# Tuning a minibinder against a YbjN domain-containing protein

The target is a YbjN domain-containing protein from Actinomycetota.

Target sequence: MFVSSQPPSSPGDLARLEALIEAFFVRQLEENEVVKALDHGEAGQRRWYLRLAGEAKATFTIWFTLGQRTLSYETYVIPAPEENHQVFYEQLLRRNLKLYGAHFAIGAEDAVFLVGQLANDDIDEVELDRVVGSIYVYVEQFFVPAMRVGFASRFS

Starting minibinder, 80 residues: MKKNIIEILEEMLEKIKKEKKSVEKKDNSKLKEQADLLFIQLLSFLNSVKGKKYDPDEEEKILAYLEEDLDALIKKVKKN

Computed backbone of the complex, before any changes:
């Protein structure tokens, strides 16, 4: 049974969350060596672009959007595969069973993204740190193996 | 005024090809792999755009990600 009495965040709550998220990302840029840039969407969008540098995938950007009930986040991982489609997608679906807070999905241009969301009531510095860290680890762990499956002919 | 996506991707491919040549002269296998993987991503995306009709907004989203990736790689190669 759904709890139908969960309202969206008030404008005051959204302003507090926006400030908390902004302060966290600014600190990430200052203190986290893998975080290289922070950019913003248009005024009123409550949108952040956090750019990370990895060892396997040289760079990737997480898009964050604070909505009325959830903070949504996504990152582009790899393009649509050129071959081995069945194995490629099956492996990603099986890997989803072991992920927390973000999952592989087909998005724009049939590309593979990692996507997720965090309820506004759960937003704090600990959860934001976990989201950024989790996405970093998942991209770093799975980017190269997925590229080798979906683009195998380009490696030979 | 606005370059089409194919022209932009072809320019990006020329840039990554130059970076791959520069990296070949370095003793840095990780950097070589990073450059090779980005080249594959750029080439694959270019071929996909040429072969399919996609929503221009979706194409621009992926292009934005790849432009940032390329710029970051160029800077990394210069540092090493």

All structures and outcomes here are predictions from computer models, and none has been checked in the lab.

## Along the binder's second and third helices

What do p.Glu58Ala and p.Lys61Phe do to helix 3? The binder's Glu58 rests against the target's Ala108 and Glu109, hydrogen bonding to the latter's backbone, while Lys61 lies on the target's Trp63 and Phe113 and forms a salt bridge with Glu74. Predicted binding is far weaker, and the model cannot place the variant reliably. Removing both polar links may be the cause, though the swaps cannot be judged separately.

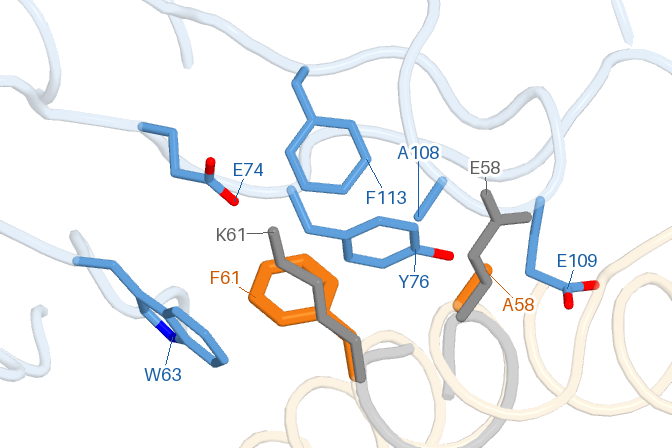
Swaps p.Glu58Ala and p.Lys61Phe overlaid on the earlier pose near the target's Trp63, Glu74 and Glu109, with old side chains gray, new ones orange and target residues blue. Each close-up shows one of several predicted models, with close polar atoms joined by dashes; the text goes by what most predictions agree on, which may be fewer bonds.

How about p.Ser44Met with p.Ala72Ser? Both binder residues are small: Ser44 in helix 2 touches the target's Phe151, and Ala72 in helix 3 touches its Thr59. This variant ranks worse than the start and has no dependable pose. Methionine might crowd its site, but there are no contacts to confirm that.

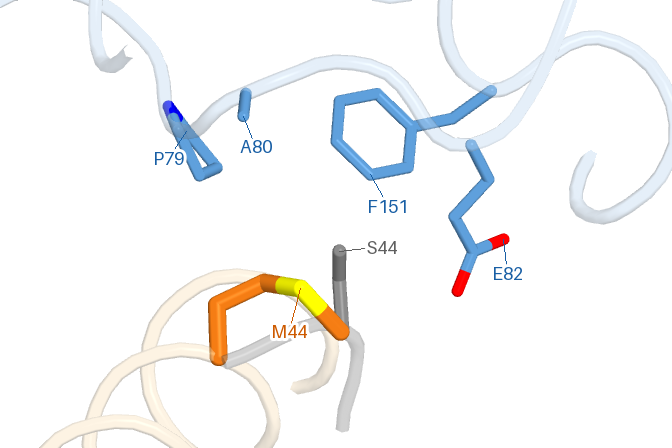
Swap p.Ser44Met beside the target's Pro79, Glu82 and Phe151.

What happens with p.Lys61Val and p.Tyr65Phe? Close to the binder's Lys61 and its salt bridge, Tyr65 spreads over the target's Thr61, Trp63, Tyr76 and Phe113 and hydrogen bonds to Trp63. The pair is predicted to diminish binding, and the pose is uncertain. Both swaps strip away polar groups, so this aromatic surface may need more than hydrophobic contact.

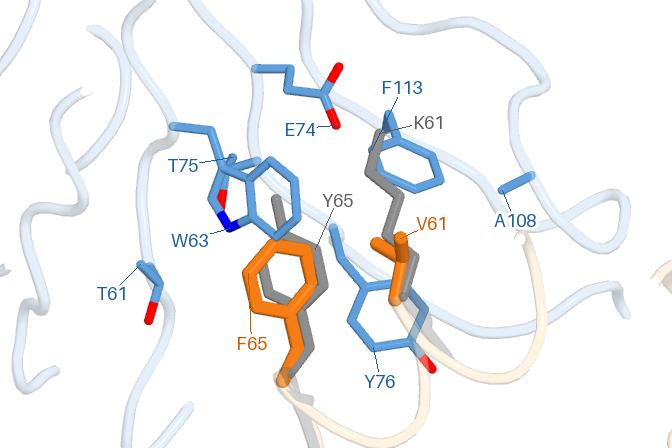
Swaps p.Lys61Val and p.Tyr65Phe overlaid on the earlier pose near the target's Trp63, Glu74 and Tyr76.

How does helix 2 respond to p.Gln34Phe and p.Phe45Leu? The binder's Gln34 hydrogen bonds to the backbone of the target's Gly54 and Glu55 and touches Ala58, while Phe45 leans on the target's Glu109. The variant scores below the start, again without a trustworthy pose. Phenylalanine cannot make glutamine's hydrogen bonds, which is a plausible cost, although leucine may contribute too.

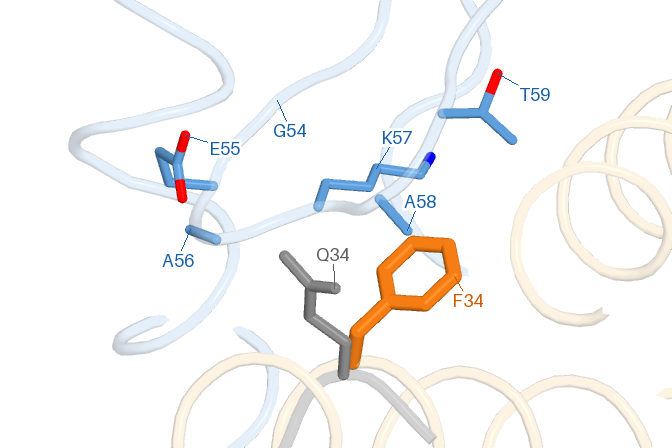
Swap p.Gln34Phe overlaid on the earlier pose near the target's Gly54, Glu55 and Ala58.

## Facing the target's Arg154 and Thr59

What comes of p.Leu43Gln together with p.Asp69Glu? The binder's Leu43, in helix 2, meets the target's Arg154, and Asp69, in helix 3, meets its Thr59. Predicted binding is far stronger, and this variant becomes the running best. Gln43 still lies against Arg154, while Glu69 keeps the Thr59 contact and adds a salt bridge to the target's Lys57. Glutamate's extra carbon probably supplies the reach, though either swap could account for the gain.

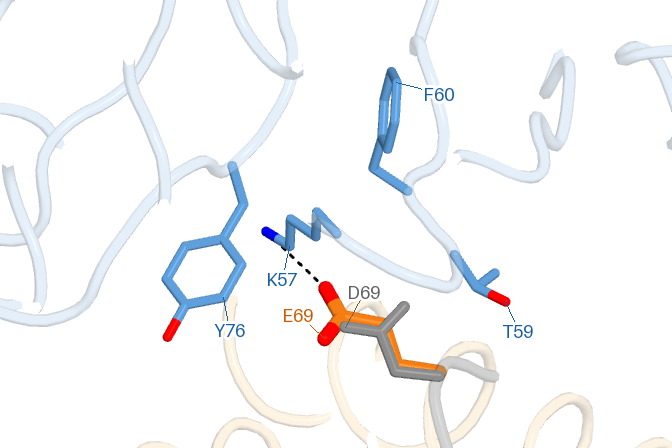
Swap p.Asp69Glu with the target's Lys57, Thr59 and Tyr76.

What does p.Gln43Val do on its own? It replaces the binder glutamine lying along the target's Arg154 with a short, branched side chain. The design ranks far worse than the running best. Val43 only grazes Arg154, and although the binder's Ser48 gains a hydrogen bond to the target's Glu109, Glu58 loses its own. Leucine and glutamine both reach the arginine, so length may matter, and valine is also less comfortable in a helix.

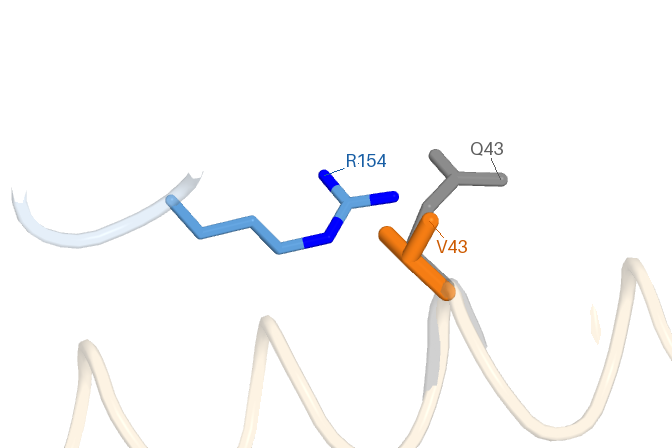
Swap p.Gln43Val next to the target's Arg154.

How does an aromatic ring fare, in p.Glu69Phe? The binder's Glu69 pairs with the target's Lys57 and rests on Thr59. The swap is predicted to diminish binding sharply, and no reliable pose emerges. A bulky, uncharged ring cannot form the salt bridge and may fit poorly here.

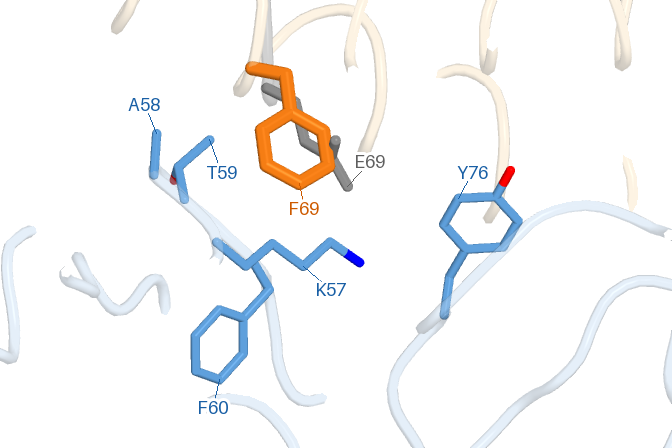
Swap p.Glu69Phe near the target's Lys57, Thr59 and Tyr76.

And a small polar residue, in p.Glu69Ser? The same binder contacts with the target's Lys57 and Thr59 are in play. This variant scores far below the running best. Ser69 hydrogen bonds to the backbone of Thr59, but the salt bridge is gone, and other hydrogen bonds rearrange across the interface. Taken together, aspartate, phenylalanine and serine suggest that position 69 needs both negative charge and reach.

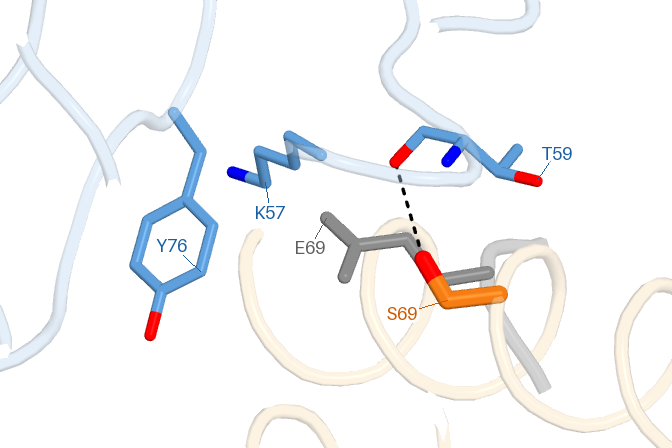
Swap p.Glu69Ser near the target's Lys57 and Thr59.

## The target's Glu109 loop and the surrounding surface

What follows from p.Ser48Arg and p.Glu68Asp? The binder's Ser48, in helix 2, hardly reaches the target's Glu109, while Glu68, in helix 3, forms a salt bridge with the target's Arg51 but sits near its Asp39. The pair is predicted to boost binding and joins the running best. Arg48 makes salt bridges with the target's Glu109 and Asp110 and hydrogen bonds to the Glu109 backbone. Asp68 keeps the Arg51 bridge, hydrogen bonds to the target's Thr61 and no longer sits close to Asp39. Better charge matching is the likely reason, but the credit cannot be divided.

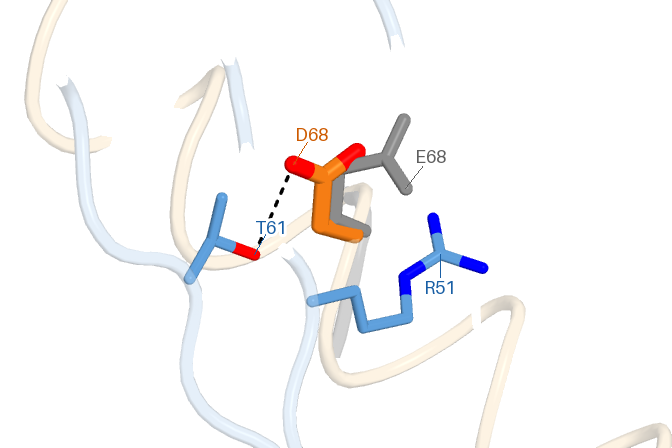
Swap p.Glu68Asp with the target's Arg51 and Thr61.

What about p.Phe45Gln alone? The binder's Phe45 sets a hydrophobic ring against the target's charged Glu109. The variant ranks better and takes over as the running best. Gln45 merely brushes the target's Pro79 and Glu109, while the backbone of the binder's Asp55 gains a hydrogen bond to Glu109. The new side chain's contacts explain little, but a polar residue may suit this acidic neighborhood better than a ring.

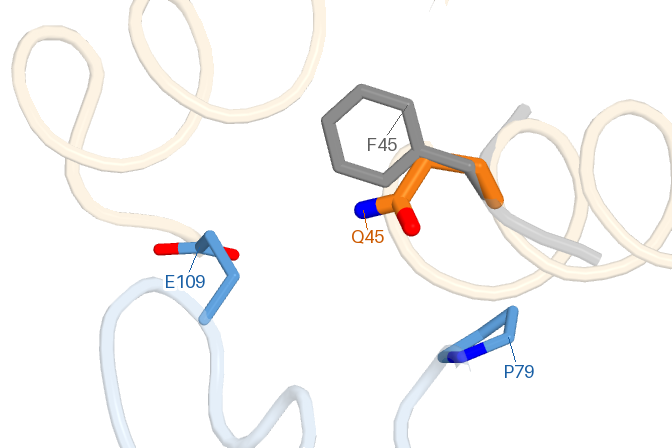
Swap p.Phe45Gln beside the target's Pro79 and Glu109.

Where do p.Ser44Tyr and p.Glu58Lys lead? The binder's Ser44 now hydrogen bonds to the target's Glu82 as well as touching Phe151, and Glu58 holds the backbone of the target's Glu109 despite their like charges. Predicted binding is far weaker than for the running best, and the binder docks differently. Tyr44 lands on the target's Val34 and Tyr136, and Lys58 pairs with its Glu127. Either added bulk at 44 or the lost hydrogen bonds could have unsettled the original fit.

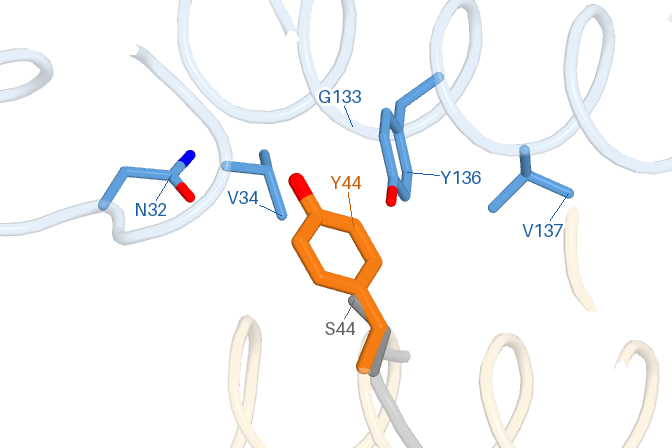
Swap p.Ser44Tyr near the target's Val34 and Tyr136, with the old binder overlaid on the variant's pose.

What is the effect of p.Glu58Ala with p.Glu59Met? Both binder glutamates, in helix 3, press against the target's similarly charged Glu109, and Glu58 also bonds to its backbone. The variant is predicted to bind worse than the running best. Ala58 and Met59 stay in contact with the loop, but that hydrogen bond disappears. It may be worth more than any relief from charge repulsion.

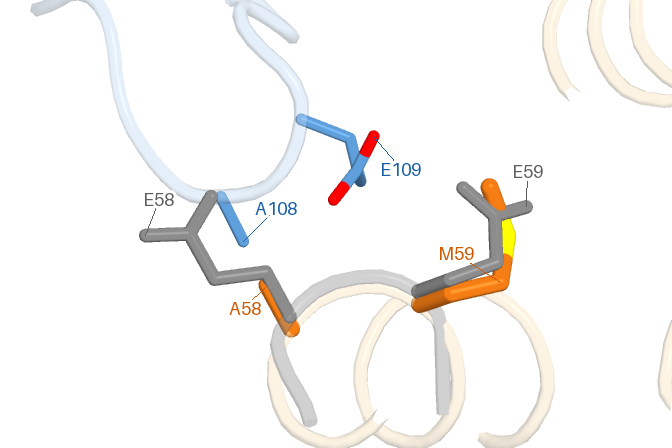
Swaps p.Glu58Ala and p.Glu59Met at the target's Ala108 and Glu109.

What if p.Glu59Met is paired with p.Ala72Gly? The binder's Glu59 touches the target's Glu109, and Ala72 touches its Thr59. This variant scores about level with the running best and is not adopted. Met59 keeps the loop contact, while Gly72 almost loses touch with the target. Since methionine seems tolerated, the previous drop more likely came from losing Glu58.

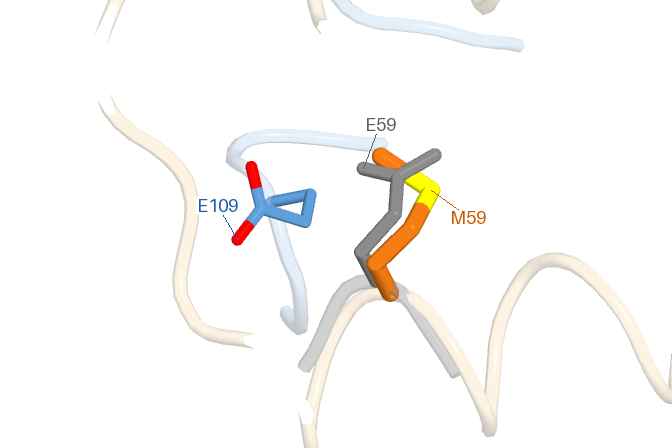
Swap p.Glu59Met against the target's Glu109.

## Helix 2 and the target's Phe143 and Met147

What does p.Leu37Tyr change? The binder's Leu37 nestles among the target's hydrophobic Phe143, Met147 and Phe155. Predicted binding is essentially unchanged, so leucine stays. Tyr37 keeps those partners and adds the target's Val144, but the binder's Gln34 and Ser44 each give up an interaction. The patch seems to have room for a ring without rewarding it.

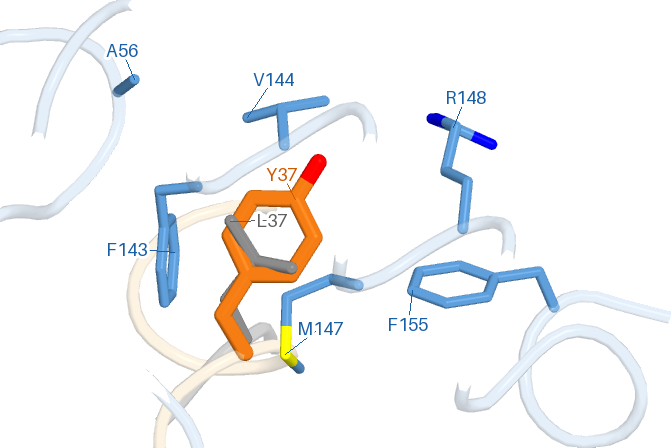
Swap p.Leu37Tyr among the target's Phe143, Val144, Met147 and Phe155.

How do p.Gln34Glu and p.Leu37Ser fare? These alter the same binder leucine and the glutamine that bonds to the backbone of the target's Gly54 and Glu55. The variant ranks worse than the running best. Glu34 touches the target's Ala58 but loses the hydrogen bonds, perhaps because a carboxylate cannot donate them as an amide does. Ser37 scarcely reaches the hydrophobic patch. Either loss could explain the result.

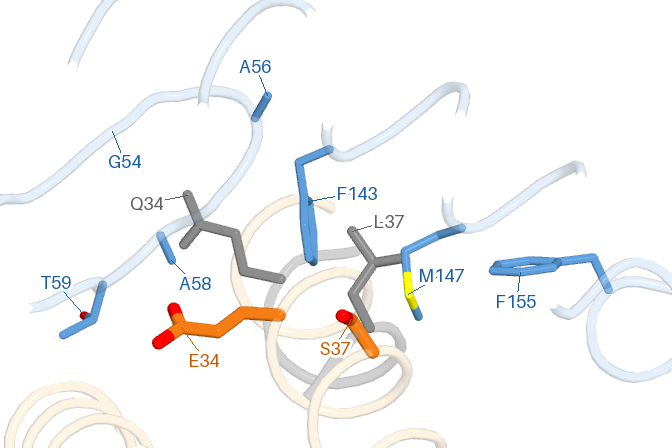
Swaps p.Gln34Glu and p.Leu37Ser near the target's Gly54, Ala58, Phe143 and Met147.

What do p.Lys3Gln and p.Gln41Met bring? The binder's Lys3, in a loop, has no lasting target contact, whereas Gln41 hydrogen bonds to the target's Tyr76 and touches Pro79 and Phe143. The variant ranks about the same, and neither swap is kept. Gln3 makes no steady contact either. Met41 trades the hydrogen bond for broader packing that includes the target's Lys57 and Met147, while the binder's Asp68 loses its salt bridge. The gains and losses may simply cancel.

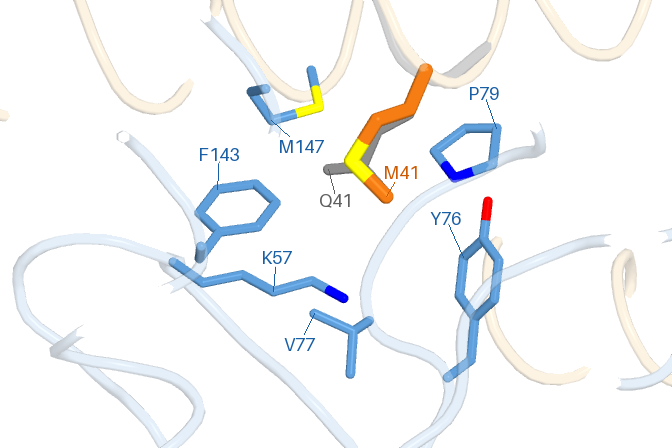
Swap p.Gln41Met among the target's Lys57, Tyr76, Pro79, Phe143 and Met147.

## Helix 3 on the target's strands

What results from p.Glu59Tyr with p.Tyr65Gln? The binder's Glu59 borders the target's Glu109, while Tyr65 covers the target's Thr61, Trp63, Thr75, Tyr76 and Phe113 and now hydrogen bonds to Glu74. The design is predicted to bind far worse than the running best. Tyr59 still touches Glu109, but Gln65 retains only Tyr76, along with a new hydrogen bond to the Thr61 backbone. Losing the ring's broad footprint is the likelier cause.

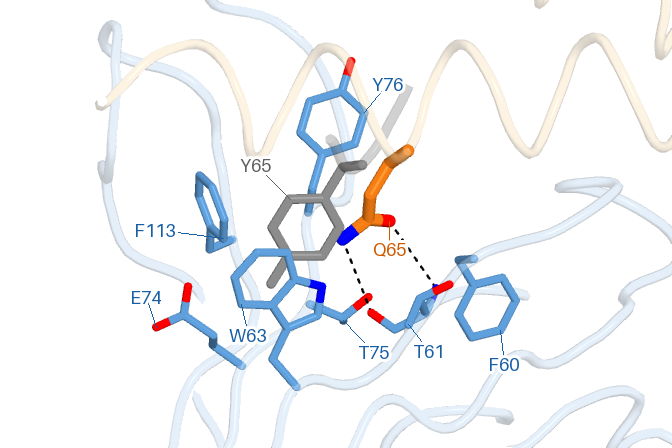
Swap p.Tyr65Gln over the target's Thr61, Trp63, Tyr76 and Phe113.

And what of p.Tyr54His with p.Tyr65Ser? The binder's Tyr54, in a loop, only skims the target's Glu109, while Tyr65 lies across the strands. This variant scores far below the running best. His54 is just as peripheral, and Ser65 touches only the target's Tyr76. The evidence again points toward Tyr65, although it was never changed alone.

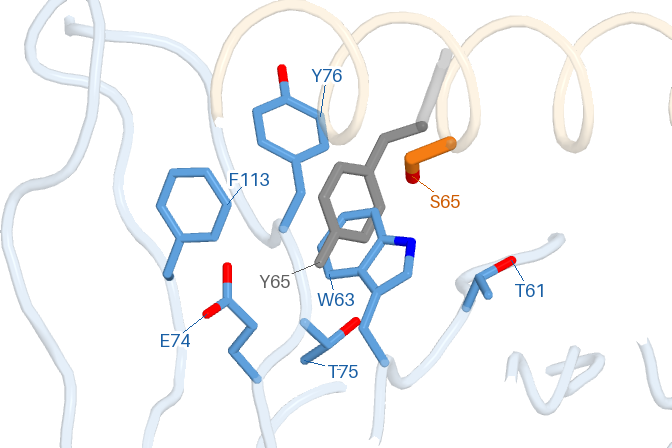
Swap p.Tyr65Ser over the target's Trp63, Glu74, Tyr76 and Phe113.

## The interface as a whole

The best design overall carries p.Leu43Gln, p.Phe45Gln, p.Ser48Arg, p.Glu68Asp and p.Asp69Glu. It ranks far better than the start, and its interface is modelled with confidence.

Final sequence: MKKNIIEILEEMLEKIKKEKKSVEKKDNSKLKEQADLLFIQLQSQLNRVKGKKYDPDEEEKILAYLEDELDALIKKVKKN

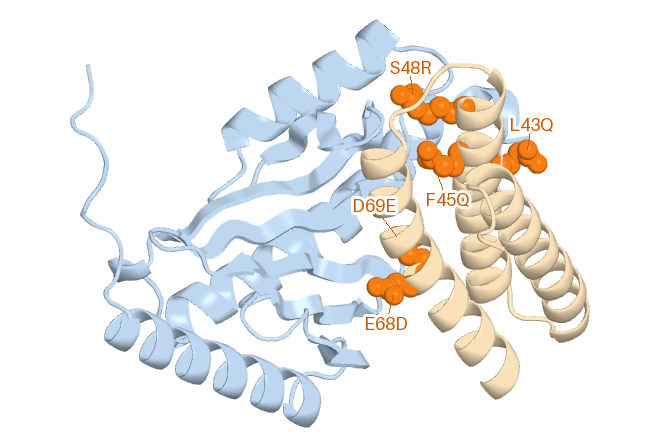
The final complex, with the target pale blue, the binder pale orange and side chains that differ from the start as orange spheres.

The predictions favor a binder that covers both of the target's hydrophobic surfaces. On helix 2, Leu37 and Ile40 cover the patch formed by the target's Phe143, Met147, Phe151 and Phe155, and tyrosine also serves at 37. On helix 3, Ile62 and Tyr65 lie on the strands around the target's Tyr76 and Phe113, with Tyr65 offering both a ring and a hydroxyl.

Around these, the favored binder matches the target's charges: Arg48 for Glu109 and Asp110, Lys61 for Glu74, Asp68 for Arg51 and Glu69 for Lys57. It keeps Gln34 and Glu58 for hydrogen bonds to the target's loop backbones, a side chain at 43 long enough to reach the target's Arg154, a small serine at 44 and a polar glutamine at 45. Binder positions 41, 59 and 72 look more forgiving.

The clearest things to avoid in the binder are valine at 43 and phenylalanine or serine at 69. Paired swaps also argue, less directly, against bulk at 44, a small polar residue at 37, and giving up Gln34, Glu58, Lys61 or Tyr65.